# Strand, loop and helix contacts on a poribacterial glycosyltransferase 61 domain

The target is the glycosyltransferase 61 catalytic domain-containing protein from a Poribacteria bacterium.

Target sequence: MQAQPAVADKIRNIRCLISKIELGPTLDLRRIFVLRGLVRRRMLMNEKELAYMLVKDFGFSVVNPGKLDIKGQVRHFRNARVIVGVHGGALTNALFANNLKALIEINTVMYRPHLAGISSQLNARHFCLAAKPLAIQEGATYNEYDQNMEIDLHTARAFFRDLFGGKWA

Starting minibinder: MSYDEKFLILFYPGGELFLPMSDDNKDRVRYIIEAVKSLRKSGGKVKDLELEISSSYSEESKKILRELLKKLEEEEE

Backbone model:
Amino acid sequence: MQAQPAVADKIRNIRCLISKIELGPTLDLRRIFVLRGLVRRRMLMNEKELAYMLVKDFGFSVVNPGKLDIKGQVRHFRNARVIVGVHGGALTNALFANNLKALIEINTVMYRPHLAGISSQLNARHFCLAAKPLAIQEGATYNEYDQNMEIDLHTARAFFRDLFGGKWA
Amino acid sequence: MSYDEKFLILFYPGGELFLPMSDDNKDRVRYIIEAVKSLRKSGGKVKDLELEISSSYSEESKKILRELLKKLEEEEE
């Protein structure tokens, strides 16, 4: 992406502004699953099941940044090392992390480079876990931005097991 | 070891795309074609992708999937 200088500049400006915010105590949330809140498009229909598995089996904390002001968002994400969520604006909270190791976005099989720029600026690994679209059927125009989806929990479990088992450490 | 999982991974500049698991090569082919269509809409090229196929796939399946990616790349010439 040769046009990425504008994205990189925006990211640097945002991080500079954030560095000027006086924070109280930060939270020690190292593994965060990001909720999108109430969303009517591109919903992960088994989001609760995924979140439960991540909390129970992999020690994730669930955060809904839409319920937080900017200070709260920074406090929650400052110490994040792994951030997981459905593709969307809520994942830009990754910008608040000082030592992010991996950003994992969930979407259908679409290649979406927008958030990869954040991972690049933070020197974090960028993973996409493709979910199966919950179909618009025969005769419908494919609309990759509007499809609801469902992630295969076996695939997700295997991915996180390998991730935390040292495959990329 | 956990390497016997049937992962199918597209490495692209800036990240790794883990495709949905399936036991059916028709699904795997469809997922790769859809991912490539999306890549091309974003200005990306297949020549910049690398496909990783878990060792647990049959040699026939690996051949089918690697040939698919090669054909998709040839379309861009």
């Amino acid at each position: 992406m040769q046009a990425q200088p504008a994205v990189a500049d925006k990211i640097r400006n945002i991080r500079c502004l954030i560095s000027k915010i006086e924070l109280g105590p930060t939270l020690d949330l190292r593994r965060i699953f990001v909720l999108r809140g109430l969303v009517r498009r591109r919903m992960l229909m088994n989001e609760k099941e995924l979140a439960y598995m991540l909390v129970k089996d992999f020690g994730f904390s669930v955060v809904n940044p839409g319920k937080l002001d900017i200070k709260g968002q920074v406090r929650h994400f400052r110490n994040a090392r792994v951030i997981v969520g459905v593709h969307g604006g809520a994942l830009t909270n990754a910008l608040f992390a000082n030592n992010l190791k991996a950003l994992i976005e969930i979407n259908t099989v679409m290649y979406r480079p927008h958030l990869a720029g954040i991972s690049s600026q933070l020197n974090a690994r960028h993973f996409c876990l493709a979910a199966k679209p919950l179909a618009i059927q025969e005769g419908a125009t494919y609309n990759e931005y509007d499809q609801n989806m469902e992630i295969d929990l076996h695939t997700a479990r295997a991915f996180f097991r390998d991730l935390f088992g040292g495959k990329w450490a | 070891m956990s390497y016997d999982e049937k992962f199918l991974i597209l490495f692209y500049p800036g990240g790794e795309l883990f495709l949905p698991m399936s036991d059916d090569n028709k699904d795997r082919v469809r997922y790769i074609i859809e991912a490539v269509k999306s890549l091309r809409k974003s200005g990306g090229k297949v020549k910049d992708l690398e496909l990783e196929i878990s060792s647990s796939y049959s040699e026939e399946s690996k051949k089918i999937l690697r040939e698919l990616l090669k054909k998709l790349e040839e379309e861009e010439e």

Every structure and every binding effect described here is computed, not measured in an experiment.

## Strand 2: E16 and F18

The first variant carries a change from E to Y at position 16, in the binder's strand 2. Predicted affinity falls sharply relative to the reference, here the starting design. In the reference, E16 forms a salt bridge with the target's R125, lies against F127, and pairs through its backbone with H126 and C128. With Y16 the model no longer settles on a placement. A likely reason is that tyrosine lacks the negative charge needed to pair with R125.

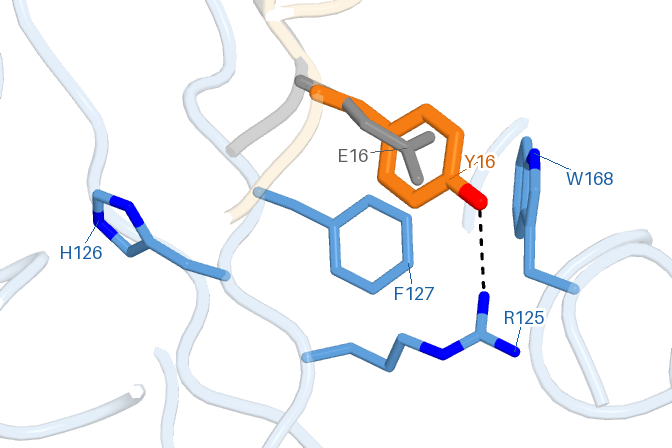
Close-up of E to Y at position 16, with the old side chain gray, the new one orange and the target's R125, H126, F127 and W168 blue. Throughout, dashed lines are the polar contacts of just the one model drawn; only those that persist from model to model count as bonds in the text.

The next variant combines E to D at position 16 with F to Q at position 18, and is predicted to be strongly deleterious. The reference's F18 packs against the target's F127, L129 and F159, while its backbone pairs with C128 and A130. No reliable placement emerges for the variant. Aspartate keeps the charge on a shorter side chain, and glutamine puts a polar group among aromatic and aliphatic neighbors; the pair does not show which matters more.

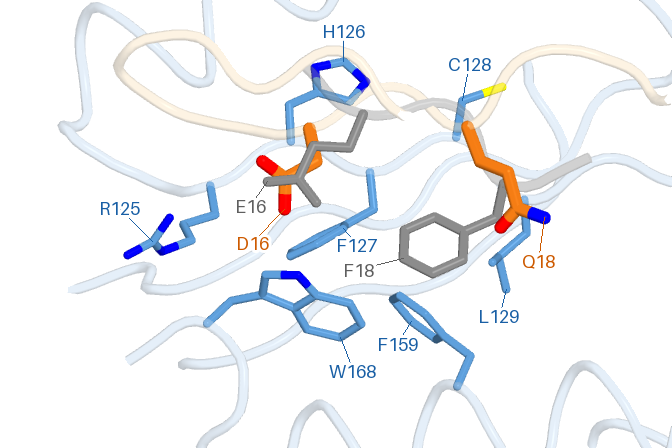
Close-up of F to Q at position 18 and E to D at position 16, with the target's R125, H126, F127, C128, L129, F159 and W168.

## Outer loops and the start of helix 1

Y to S at position 3, in the N-terminal loop, is expected to hurt binding. Y3 has no lasting contact with the target in the reference, and the variant's placement is uncertain, so the contacts leave this fall unexplained.

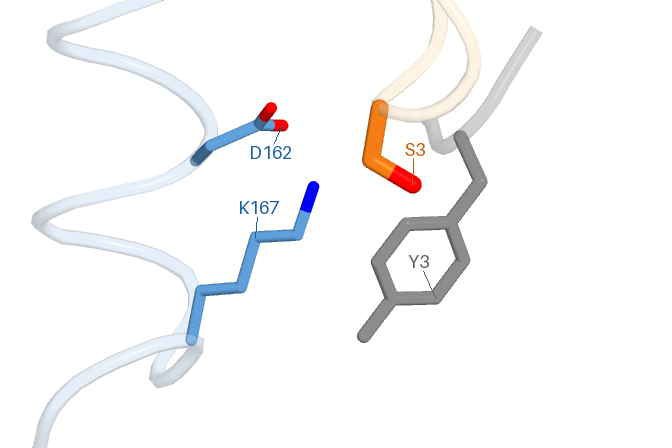
Close-up of Y to S at position 3, the variant laid onto the earlier design's pose, with the target's D162 and K167.

G to K at position 14 falls in the loop between the binder's two strands. It lowers predicted affinity by a wide margin. G14 only grazes the target's A116 and H126, and the variant has no dependable pose. Lysine's long, charged side chain is probably too much for a spot where glycine sits close to the target.

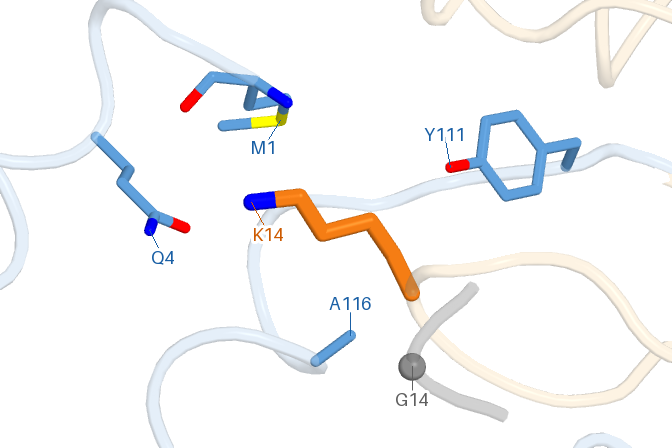
Close-up of G to K at position 14, the variant laid onto the earlier design's pose, with the target's M1, Q4, Y111 and A116.

S to Q at position 38, on helix 1, is predicted to be strongly deleterious. In the reference, the S38 side chain hydrogen-bonds to the backbone of the target's Y111, and the residue also packs against M110 and Y111. The model finds no trustworthy pose with Q38. Glutamine is also polar, so its greater size is the likelier problem.

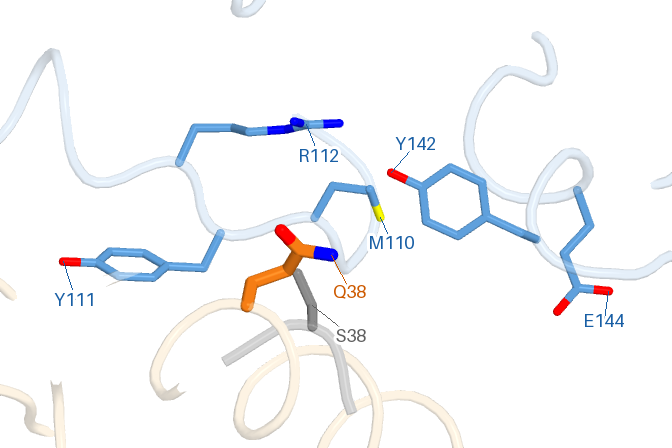
Close-up of S to Q at position 38, with the target's M110, Y111, R112, Y142 and E144.

## Strand 1 and the loop after strand 2

The next variant joins F to K at position 11, in strand 1, with M to A at position 21, in the loop after strand 2. Together the changes are predicted to be beneficial, and the variant becomes the reference. Position 11 has no steady target contact before or after. M21 packs against the target's T155, whereas A21 only grazes D152 and T155. Elsewhere, the binder's F7 gains contact with T155 and Y12 a hydrogen bond to H126, while E5 loses its salt bridge with R161. Alanine's smaller size may give F7 room at T155, but the two changes cannot be credited separately.

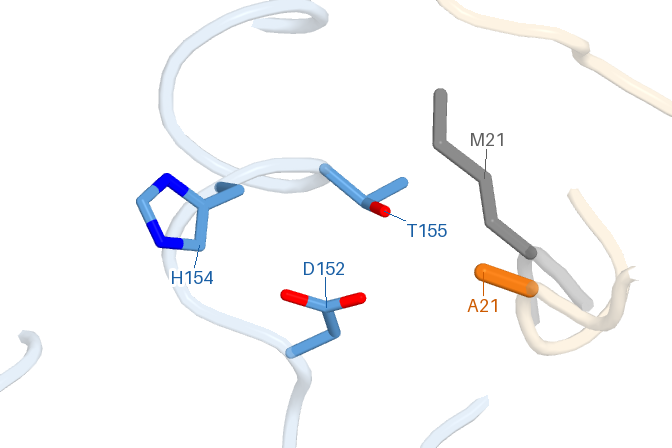
Close-up of M to A at position 21, with the target's D152, H154 and T155.

E to D at position 5, in the N-terminal loop, is then paired with F to Y at position 18. Predicted affinity falls steeply. In the reference, E5 hydrogen-bonds to the target's T155 and packs against T155 and A158; F18 now reaches W168 as well as F127, L129 and F159. Neither new residue has a dependable placement. Tyrosine's hydroxyl may sit poorly in such nonpolar surroundings, though the shorter acid at position 5 could contribute too.

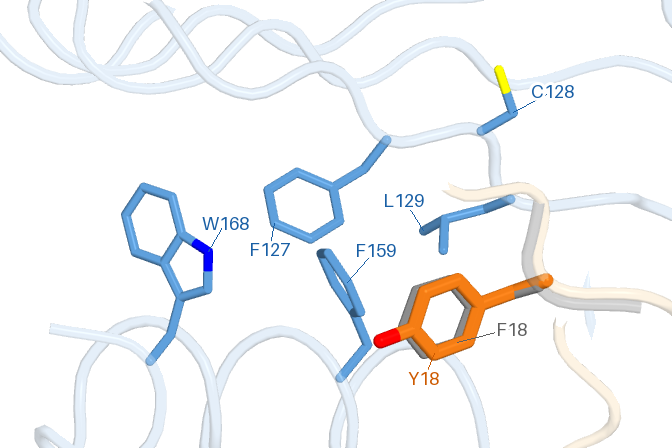
Close-up of F to Y at position 18, with the target's F127, C128, L129, F159 and W168.

Y to F at position 12, in strand 1, is predicted to be strongly beneficial, and the variant becomes the reference. Y12 packs against the target's Y111 and hydrogen-bonds to H126. F12 gives up that hydrogen bond, keeps Y111 and adds contact with C128. The gain suggests that a purely nonpolar ring suits this spot better than one bearing a hydroxyl.

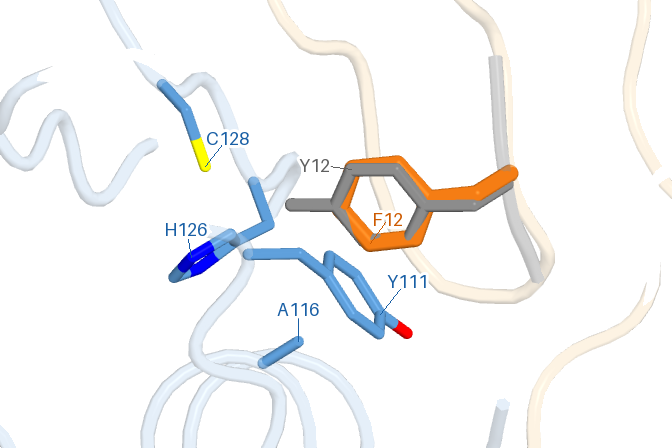
Close-up of Y to F at position 12, with the target's Y111, A116, H126 and C128.

F to A at position 12 and S to A at position 42, on helix 1, are made together. The expected effect is a large loss of affinity. F12 touches the target's Y111 and C128, but A12 keeps only Y111; S42 touches Y111 and P113, but A42 keeps only P113. Both new side chains are smaller and cover less of the target, a plausible cause that does not separate the two changes.

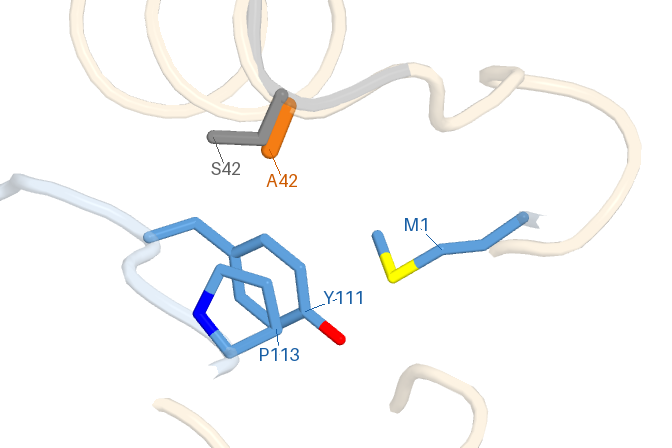
Close-up of S to A at position 42, with the target's M1, Y111 and P113.

## Aromatic contacts of F7 and F18

F to Y at position 7, in the N-terminal loop, accompanies F to Q at position 18 in a variant whose predicted affinity drops sharply. The reference's F7 packs against the target's T155, A158, F159 and W168, and F18 shares the last two of these. The variant has no reliable pose. Both changes add polarity to a largely nonpolar patch, which may explain the loss without dividing it between them.

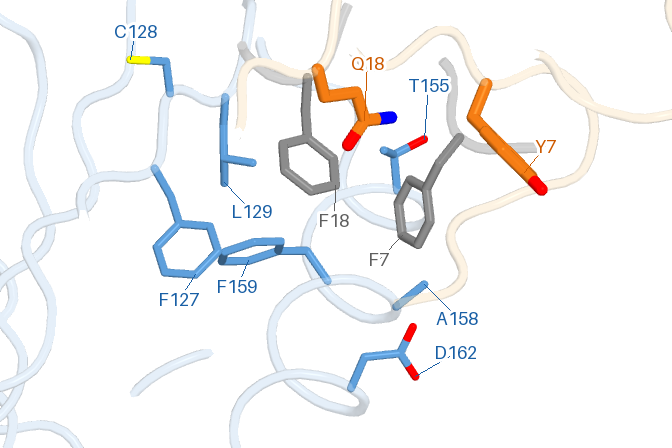
Close-up of F to Q at position 18 and F to Y at position 7, with the target's F127, C128, L129, T155, A158, F159 and D162.

F to G at position 7 comes with R to S at position 30, on helix 1. This variant, too, is predicted to bind far more weakly. G7 has no steady contact where F7 had four neighbors, and the binder's P20 and A21 lose their contacts with the target's K132. R30 touches nothing steadily before or after the change, so the missing phenylalanine side chain is the likelier cause, though not an isolated one.

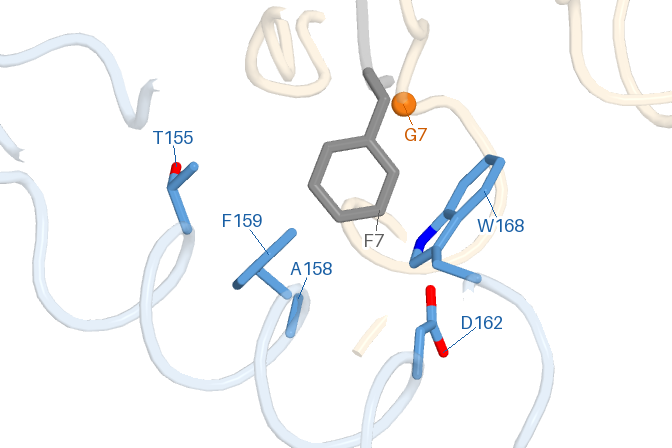
Close-up of F to G at position 7, with the target's T155, A158, F159, D162 and W168.

With E to R at position 5 and F to L at position 18, predicted affinity again falls by a large margin. R5 exchanges hydrogen bonds to the target's H154 and T155 for a salt bridge with D162. L18 keeps its backbone pairing and its contacts with L129 and F159, but loses F127 and W168. Leucine is nonpolar but has no aromatic ring, which may account for part of the loss; the reversed charge at position 5 may account for the rest.

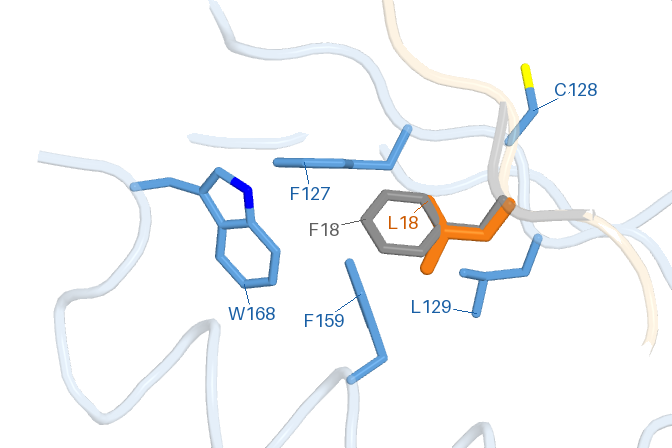
Close-up of F to L at position 18, with the target's F127, C128, L129, F159 and W168.

F to Q at position 18, now alone, is expected to hurt binding badly. F18 contacts the target's F127, L129, F159 and W168, whereas Q18 has no trustworthy placement. With no second change involved, the result points to position 18 itself, where a polar side chain seems a poor match for these neighbors.

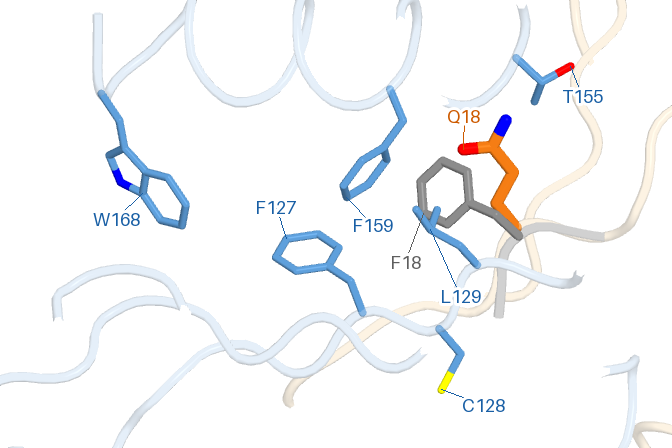
Close-up of F to Q at position 18, with the target's F127, C128, L129, T155, F159 and W168.

## Around V109 and Y111

L to V at position 19, in the loop after strand 2, is combined with Y to F at position 31, on helix 1. The pair is predicted to be strongly deleterious. L19 lies lightly against the target's V109 and A130, and Y31 packs against V109. The variant's pose is unreliable, and since both replacements are modest and nonpolar, the contacts give no clear reason for so large a fall.

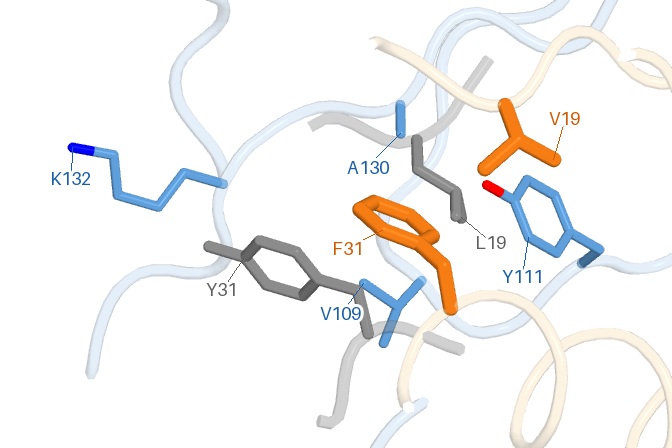
Close-up of Y to F at position 31 and L to V at position 19, with the target's V109, Y111, A130 and K132.

L to M at position 17, in strand 2, and L to I at position 39, on helix 1, together raise predicted affinity, and the variant becomes the reference. L17 touches only the target's C128, while M17 also reaches V109 and Y111. I39 keeps L39's contact with Y111. Nearby, the binder's K41 gains a salt bridge with E144, and the S42 side chain a hydrogen bond to the backbone of Y111. Methionine's longer, flexible side chain may explain the added reach, but the benefit belongs to the pair.

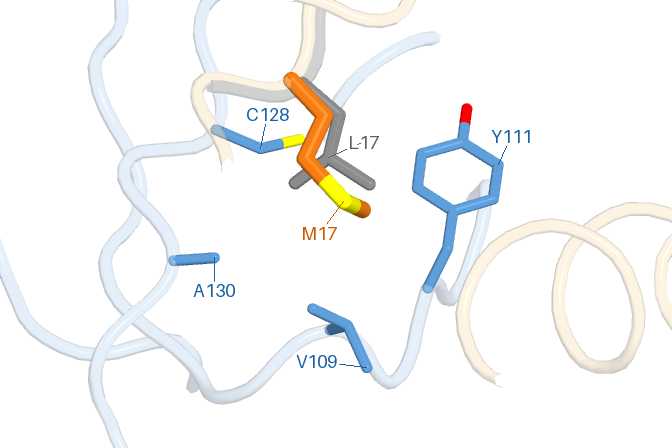
Close-up of L to M at position 17, with the target's V109, Y111, C128 and A130.

## Position 18 beside M17

F to Q at position 18 is made again, now beside M17 and I39, and predicted affinity falls. This time the pose can be read: Q18 keeps its backbone pairing with the target's C128 and A130 and its contact with L129, but loses F127, F159 and W168. The binder's F7 also loses T155, A158 and F159. Backbone pairing alone evidently does not make up for the lost aromatic packing.

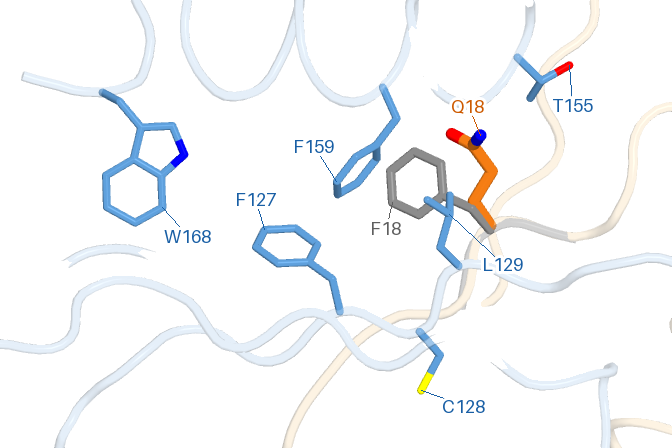
Close-up of F to Q at position 18 in the M17 and I39 background, with the target's F127, C128, L129, T155, F159 and W168.

Y to S at position 3 joins F to Q at position 18, and the combination is predicted to be deleterious. Position 3 has no steady contact either way. Q18 and F7 lose the same contacts as in the preceding variant, so the change at position 18 offers a sufficient explanation, and any share from position 3 stays unclear.

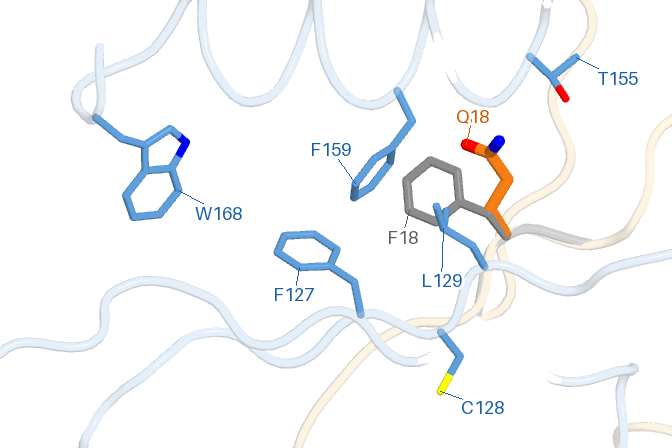
Close-up of F to Q at position 18 in the variant that also carries Y to S at position 3, with the target's F127, C128, L129, T155, F159 and W168.

The best design overall is therefore the variant with M17 and I39, which also carries K11, F12 and A21. Its predicted affinity is far above that of the starting design.

Best design: MSYDEKFLILKFPGGEMFLPASDDNKDRVRYIIEAVKSIRKSGGKVKDLELEISSSYSEESKKILRELLKKLEEEEE

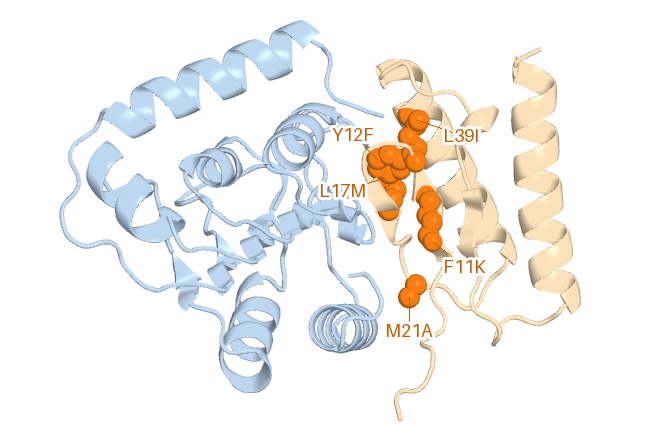
The whole complex, with the target pale blue, the binder pale orange and the side chains that differ from the start shown as orange spheres.

## What this target wants from a binder

The predictions favor a strand that pairs with the target's 126 to 130 segment and carries the right side chains. Position 18 needs phenylalanine, facing F127, L129, F159 and W168. Glutamine there lowers predicted affinity on its own, and tyrosine and leucine do no better in combined variants. Position 16 favors glutamate opposite R125; tyrosine alone is unfavorable, and aspartate was tried only alongside a harmful change.

At position 12, phenylalanine is clearly preferred to tyrosine beside Y111. Phenylalanine at position 7 also looks important against T155, A158, F159 and W168, though its replacements were never tested alone. Methionine at 17 with isoleucine at 39, and lysine at 11 with alanine at 21, are favored as pairs only.

Small residues suit two close positions: glycine at 14 and serine at 38, whose side chain bonds to the backbone of Y111. The predictions advise against long side chains at either, and against polar groups in the aromatic patch around position 18. Tyrosine at position 3 is worth keeping, although its contacts do not show why. The separate roles of positions 5, 19, 31 and 42 remain unresolved.